Side-chain replacements in a minibinder for protocatechuate 3,4-dioxygenase

The target is the beta subunit of protocatechuate 3,4-dioxygenase from Bradyrhizobium.

Target sequence: MVSTTETDGMHASENRHRTPDQILGPYFPMGHTPVTQADLTCVNGVDGFAQGEIIEVTGRILNLAGEPVRSVPVTIWQANTFGRYDHGNDPNPAPLDPNFVGCVGVQSDEDGIYRIKTVKPGAYPAGPDWVRPPHIHIEVHGRFERLITQMYFPDEPLNASDRLLNTALRPDLLIAKPVSSEDGCGHRVLNFDIVLSRG

Starting minibinder, 80 residues: SPTPLEEALEVVEKVYEEIKEKNLSDFFEVPIDRGKVLFSVFKDNNGVWHFSMLVRYPGEEIRRVYIEVKDDKIVNIYEA

Predicted starting complex, target first:
Amino acid sequence: MVSTTETDGMHASENRHRTPDQILGPYFPMGHTPVTQADLTCVNGVDGFAQGEIIEVTGRILNLAGEPVRSVPVTIWQANTFGRYDHGNDPNPAPLDPNFVGCVGVQSDEDGIYRIKTVKPGAYPAGPDWVRPPHIHIEVHGRFERLITQMYFPDEPLNASDRLLNTALRPDLLIAKPVSSEDGCGHRVLNFDIVLSRG
Amino acid sequence: SPTPLEEALEVVEKVYEEIKEKNLSDFFEVPIDRGKVLFSVFKDNNGVWHFSMLVRYPGEEIRRVYIEVKDDKIVNIYEA
């Protein structure tokens, strides 16, 4: 009777929302072809590793129907741990890291999954009285659309006031979610699923 | 009412000469009647200025417009 009625709320399909667009930014990689390596923490032929907090970012690329978007290019670019881009247009005087390239191309797999290993980027000034929170730029070249967005980090005080994050009606969709990282030698794993319209 | 593409064009027309004269690569925000345009700009190695524009009206999803300028002429414009 009434007292045994299910109280479950939402169906997943009712809540699936296209990942909000974000600005391309002034530091898009010029003249570089993304290479299919998933690890930005070292440079081939250079001894040592990038400075900063090592993280893994993984996610599934889906369309609004919940179908995986397979084998599509994903381009990622970011500042180093000091907030500096390896880009001629970056006026930030923070140091470069010779062990950090800061951009990579990967592909989603047969299940729509992508994965990279990188360092958490530093915050950096974007103008008077405005410091960007840590973030990673992501471009997905689907079969029917191109998404350009930014992944932001959980628990960052600068997120709440950031003018670019808050252009989204759903800025919560741009904040990566922690995944269990229980091993004592491990590094933080963050989940960032990406939802395209058609794929 | 202007379309997002028309809004972005008007902004580029207002700002392009200053950006070119000062060789700026940066982030900008320009108010418009019903909201604002946020954009980034850079000049590529072929002399093309790339304007990545977000047209934002309160309560609506942003609309993204790309405008490319070479030799003081718009050579590409599209909504992404």

All structures and outcomes here are computed, so better and worse refer to predictions and not to measured affinities.

The starting design is the first reference, and the first step replaces F with L at binder position 39, a second-strand site that only grazes the target's I23. The variant ranks about the same and is not kept. Leucine is just as marginal at the interface, and the loss of a salt bridge between binder E29 and target R163 carries no evident cost.

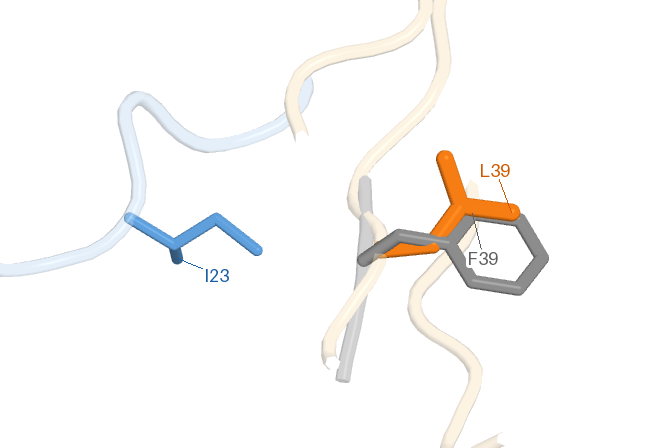
F to L at position 39 beside target I23, with the old side chain in gray, the new one in orange and target residues in blue. These views use one predicted model apiece and draw its polar contacts as dashes; the description keeps to bonds found in a majority of the models.

The next replacement is I to A at position 62, in the fourth strand, where isoleucine rests against target D21 and T167. It is predicted to boost binding, and the variant becomes the reference. Alanine retains only T167, and binder S40 leaves target I23, but binder L38, S52 and L54 gain contacts with target R163, I23 and T167, respectively. A smaller side chain may let the neighboring strands settle closer.

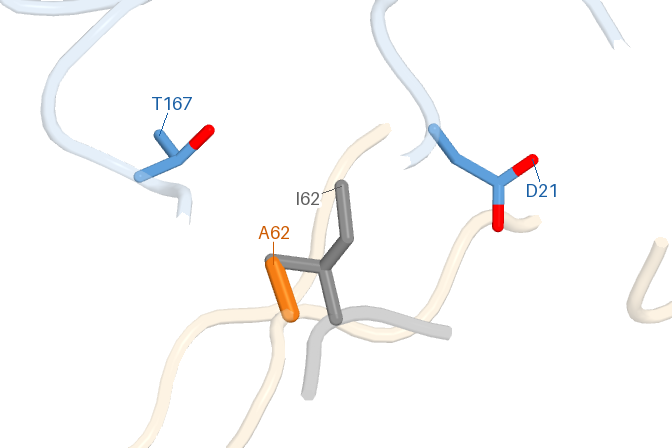
I to A at position 62, with target D21 and T167.

In the first strand, F becomes Y at position 27, where the ring lies among target I23, P26, A126, W130 and L164. This design comes out far ahead in the prediction and takes over as the reference. Tyrosine keeps those contacts and adds hydrogen bonds to target Y124 and R132, while binder S40 returns to target I23. A ring here apparently reaches polar groups at the edge of a hydrophobic patch, which would suit a hydroxyl tip better than a nonpolar one.

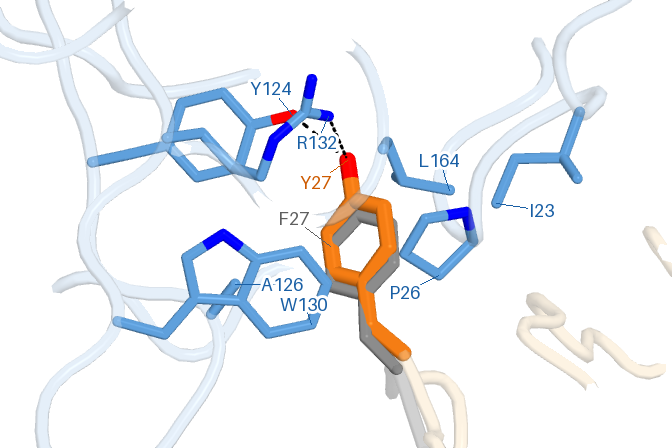
F to Y at position 27, with target I23, P26, Y124, W130, R132 and L164.

M to T at position 53 alters a third-strand residue that has only glancing contact with target I23. The variant ranks worse, so methionine stays. Threonine touches I23 just as lightly, and binder F42 loses target P26. Since its neighbors on the strand face the target, position 53 probably points into the binder's core, which a short polar residue may fill poorly.

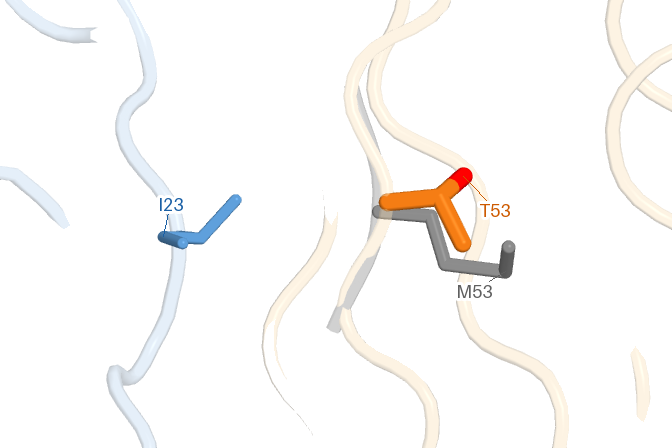
M to T at position 53, with target I23.

The next step is F to E at position 42, whose second-strand ring covers target L24, P26, F28 and M30. By the model, the variant is less likely to bind, and it is dropped. Glutamate holds on to P26 and forms hydrogen bonds with target H87 and the F28 backbone, but gives up L24 and M30. Those bonds likely do not repay the cost of bringing a charge onto a largely nonpolar surface.

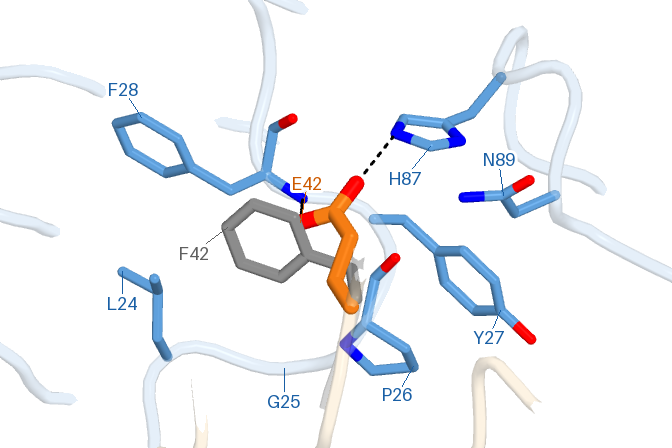
F to E at position 42, with target L24, P26, F28, H87 and N89.

At position 54 in the third strand, L is replaced by R. The leucine sits against target D21, Q22, I23 and T167. The design ranks far worse and is discarded. The model cannot place it on the target with confidence, so there are no new contacts to interpret. A long, charged side chain plausibly does not fit here, even with the acidic D21 nearby.

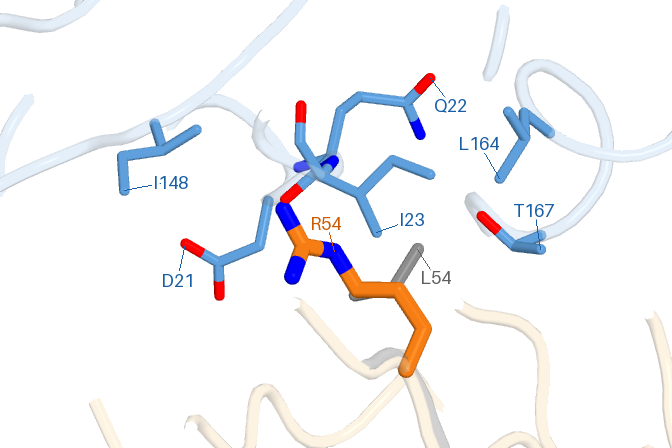
L to R at position 54, laid onto the earlier design's pose, with target D21, Q22, I23 and T167.

Y to D at position 66 changes a fourth-strand residue that leans on target L24. The variant comes out ahead in the prediction and becomes the reference, now carrying A62, Y27 and D66. Aspartate only brushes target R146 and I148, but binder Y78 now lies against R146 and hydrogen-bonds to its backbone. The benefit may be indirect, with removal of the ring letting Y78 approach, and a negative charge near the arginine may also help.

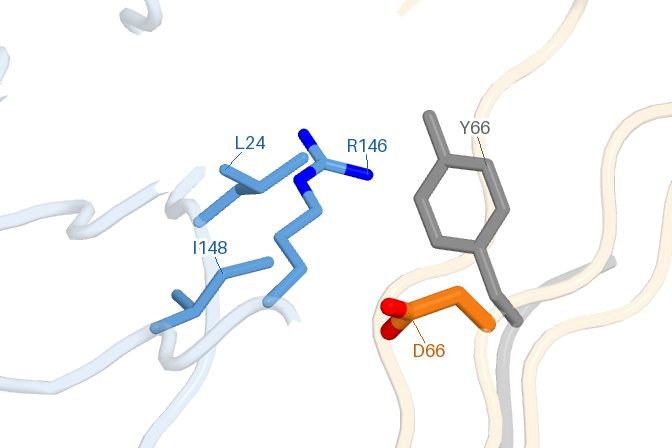
Y to D at position 66, with target L24, R146 and I148.

Next comes R to A at position 56, in the third strand. The arginine contacts target T167 and donates a hydrogen bond to the backbone of target N166. The prediction is essentially unchanged, and the reference stands. Alanine loses the bond and scarcely reaches T167, which suggests that neither interaction contributes much.

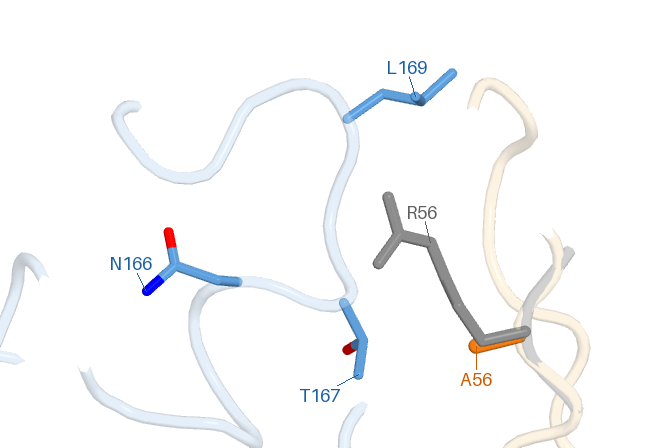
R to A at position 56, with target N166, T167 and L169.

The same arginine, with its contacts to target N166 and T167, is the subject of R to H at position 56. This variant ranks level with the reference and is not kept. Histidine rests on T167, and binder A62 gains a backbone hydrogen bond to that residue, while binder F42 loses target P26. The gains and losses may be minor, or may cancel.

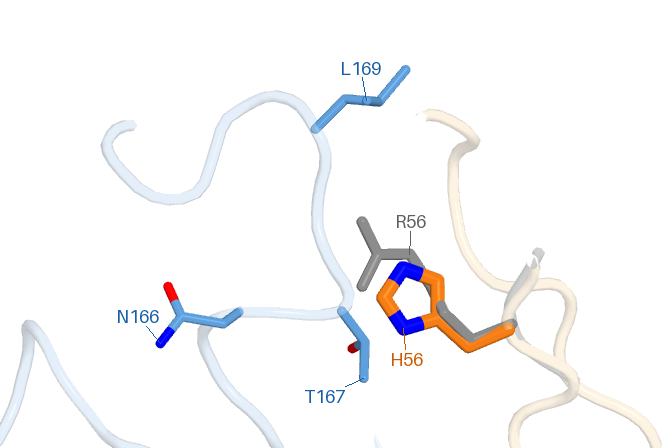
R to H at position 56, with target N166, T167 and L169.

L to F at position 54 puts an aromatic ring where leucine meets target D21, Q22, I23 and T167. It is predicted to diminish binding greatly, and leucine is retained. Phenylalanine touches the same residues, so the contacts alone do not explain the result. Taken with the arginine variant, it suggests a space that suits leucine and accepts larger side chains poorly, whether charged or hydrophobic.

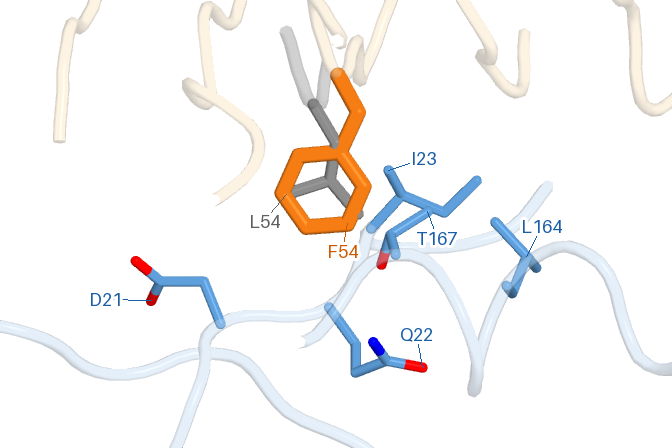
L to F at position 54, with target D21, Q22, I23, L164 and T167.

F to G at position 42 removes the side chain that spans target L24, P26, F28 and M30. The model finds the variant about as likely to bind, and the reference keeps its phenylalanine. Glycine makes only faint contact with P26 and F28, while binder S25 shifts its hydrogen bond from the target's P26 backbone to N89. The ring thus seems dispensable, and the glutamate penalty more likely came from the added charge than from lost packing.

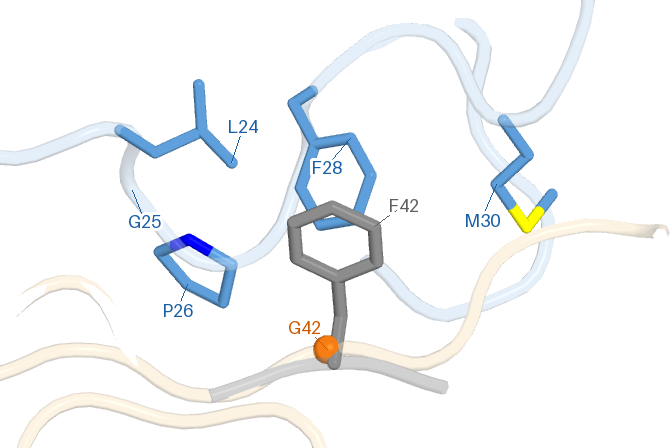
F to G at position 42, with target L24, G25, P26, F28 and M30.

The following step is Y to V at position 27. In the current reference, tyrosine touches target I23, P26, A126, W130 and L164 and hydrogen-bonds to Y124. The variant comes out about even and is not carried forward. Valine keeps just I23, P26 and W130, while binder S25 gains a hydrogen bond to target N89 and binder S40 regains I23. The contacts do not fully explain the tie. Valine may cover enough nonpolar surface while stopping short of the polar groups that phenylalanine would face unpaired.

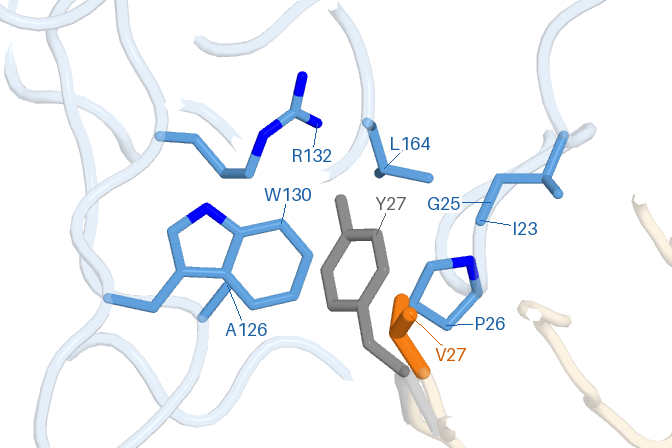
Y to V at position 27, with target I23, P26, A126, W130 and L164.

In a binder loop, E is replaced by L at position 61. The glutamate lies against target L169 and accepts a hydrogen bond from its backbone. The design falls far behind in the prediction and is set aside. Leucine still touches L169 but cannot form the bond, and binder Y78 loses its packing against target R146. The carboxylate probably anchors this loop in a way that hydrophobic contact cannot.

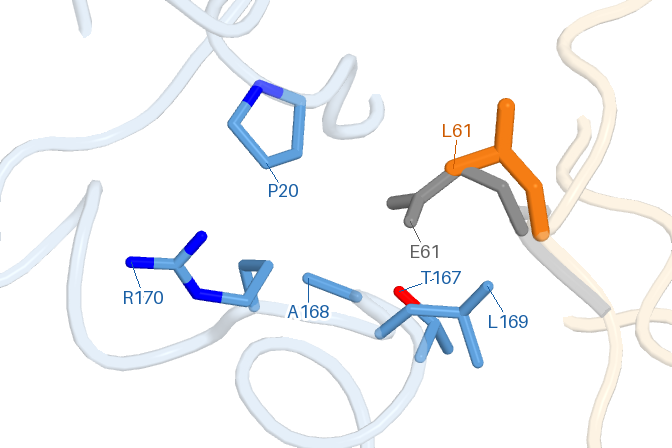
E to L at position 61, with target P20, T167, A168, L169 and R170.

R to W at position 56 brings a large ring to the site where arginine meets target T167 and the N166 backbone. The ranking hardly moves, and arginine stays. Tryptophan preserves the T167 contact without the hydrogen bond, so there appears to be room for bulk but little reward for it.

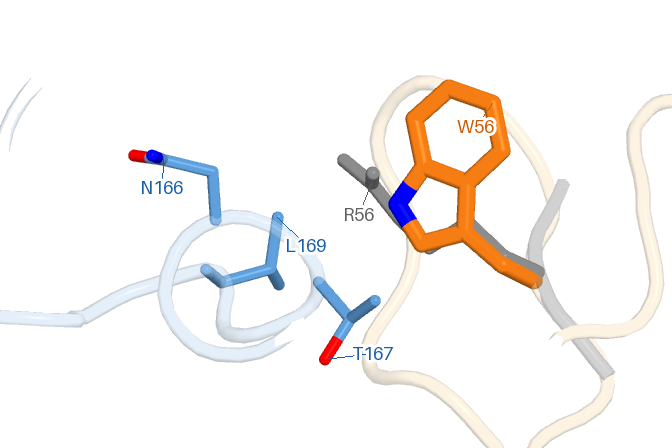
R to W at position 56, with target N166, T167 and L169.

M to W at position 53 enlarges the residue that only skims target I23. By the model, this variant is far less likely to bind, and it is not kept. No reliable arrangement of the complex emerges. If methionine does point inward, tryptophan may overfill the core and distort the strand bearing binder L54, much as threonine may underfill it.

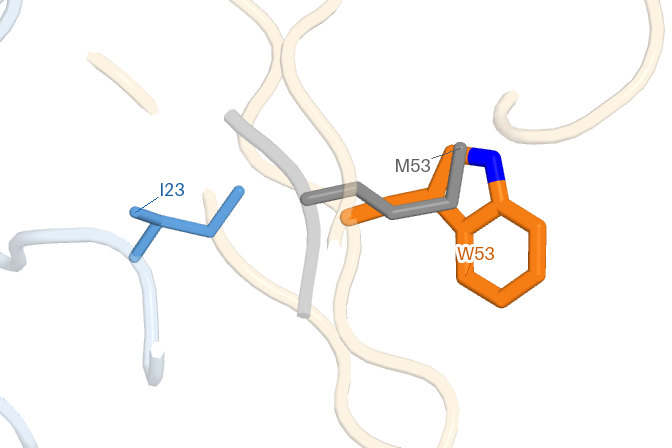
M to W at position 53, with target I23.

With R to L at position 56, an aliphatic side chain takes the place of the arginine at target N166 and T167. Predicted binding stays much the same, and the reference is unchanged. Leucine contacts T167, while a few contacts elsewhere lapse, including the packing of binder Y27 against target Y124. The positive charge at position 56 seems unnecessary.

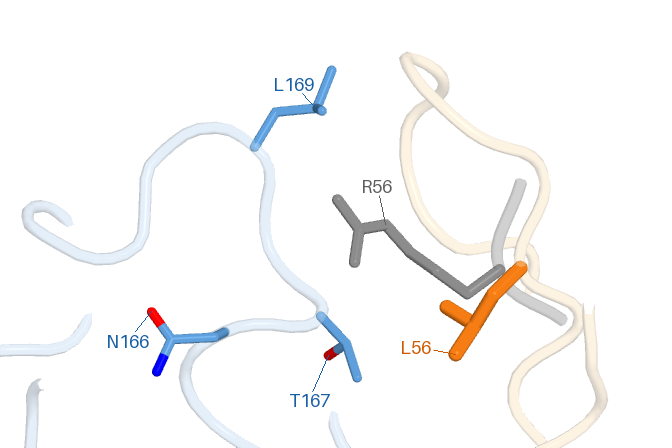
R to L at position 56, with target N166, T167 and L169.

In the fifth strand, Y becomes H at position 78, where tyrosine lies along target R146 and bonds to its backbone. The variant ranks alongside the reference and is not adopted. Histidine has no persistent contact with the target. This weakens the idea that the Y78 contacts alone account for the gain from aspartate at position 66.

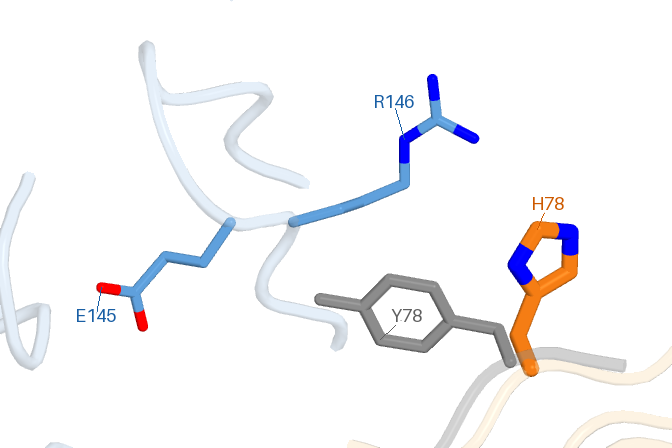
Y to H at position 78, with target E145 and R146.

L to Y at position 38 changes a second-strand residue in contact with target R163, L164 and T167. The design comes out neither ahead nor behind, and leucine remains. Tyrosine keeps L164 and T167 but not R163, and binder A62 also parts from T167. The site appears to accommodate either side chain.

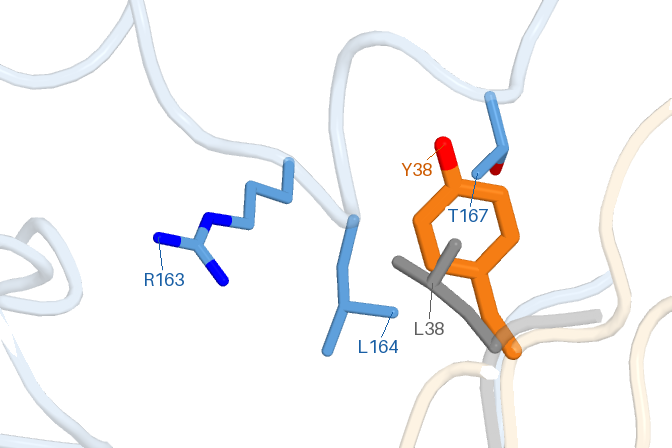
L to Y at position 38, with target R163, L164 and T167.

The best design of the series combines F to Y at position 27, I to A at position 62 and Y to D at position 66. It ranks far better than the start, and its interface is predicted with confidence.

Final sequence: SPTPLEEALEVVEKVYEEIKEKNLSDYFEVPIDRGKVLFSVFKDNNGVWHFSMLVRYPGEEARRVDIEVKDDKIVNIYEA

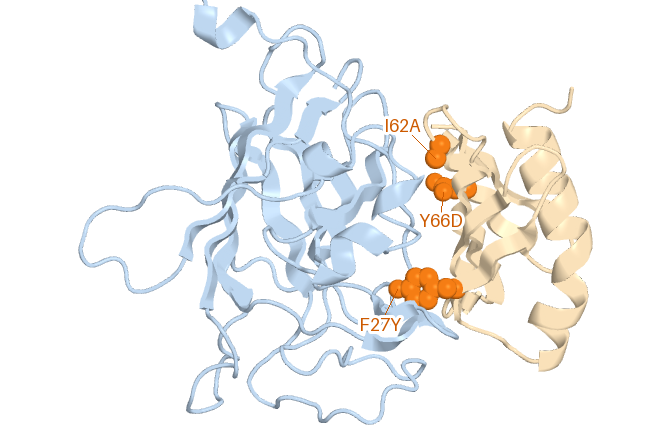
The whole final complex, with the target in pale blue, the binder in pale orange and the side chains that differ from the start as orange spheres.

The predictions favor a binder that lays its sheet across the target's loop from D21 to P26 and the nearby stretch from R163 to L169. The most sensitive contact positions tested are the binder's 54, which favors leucine against target I23 and T167, and 61, which favors a glutamate able to bond to the target's L169 backbone. Binder M53 also matters, probably as support for the fold. At position 27, tyrosine is much preferred to phenylalanine, although valine does about as well as tyrosine in the final background. Alanine is favored over isoleucine at 62, and aspartate over tyrosine at 66.

Binder positions 38, 39, 56 and 78 tolerate the replacements tried, and 42 can lose its side chain altogether. Binder S40, S52 and R64 form hydrogen bonds to the target's backbone in the model, but their importance is untested. The predictions argue against arginine or phenylalanine at 54, threonine or tryptophan at 53, leucine in place of the hydrogen-bond acceptor at 61, and a negative charge on the nonpolar patch facing 42.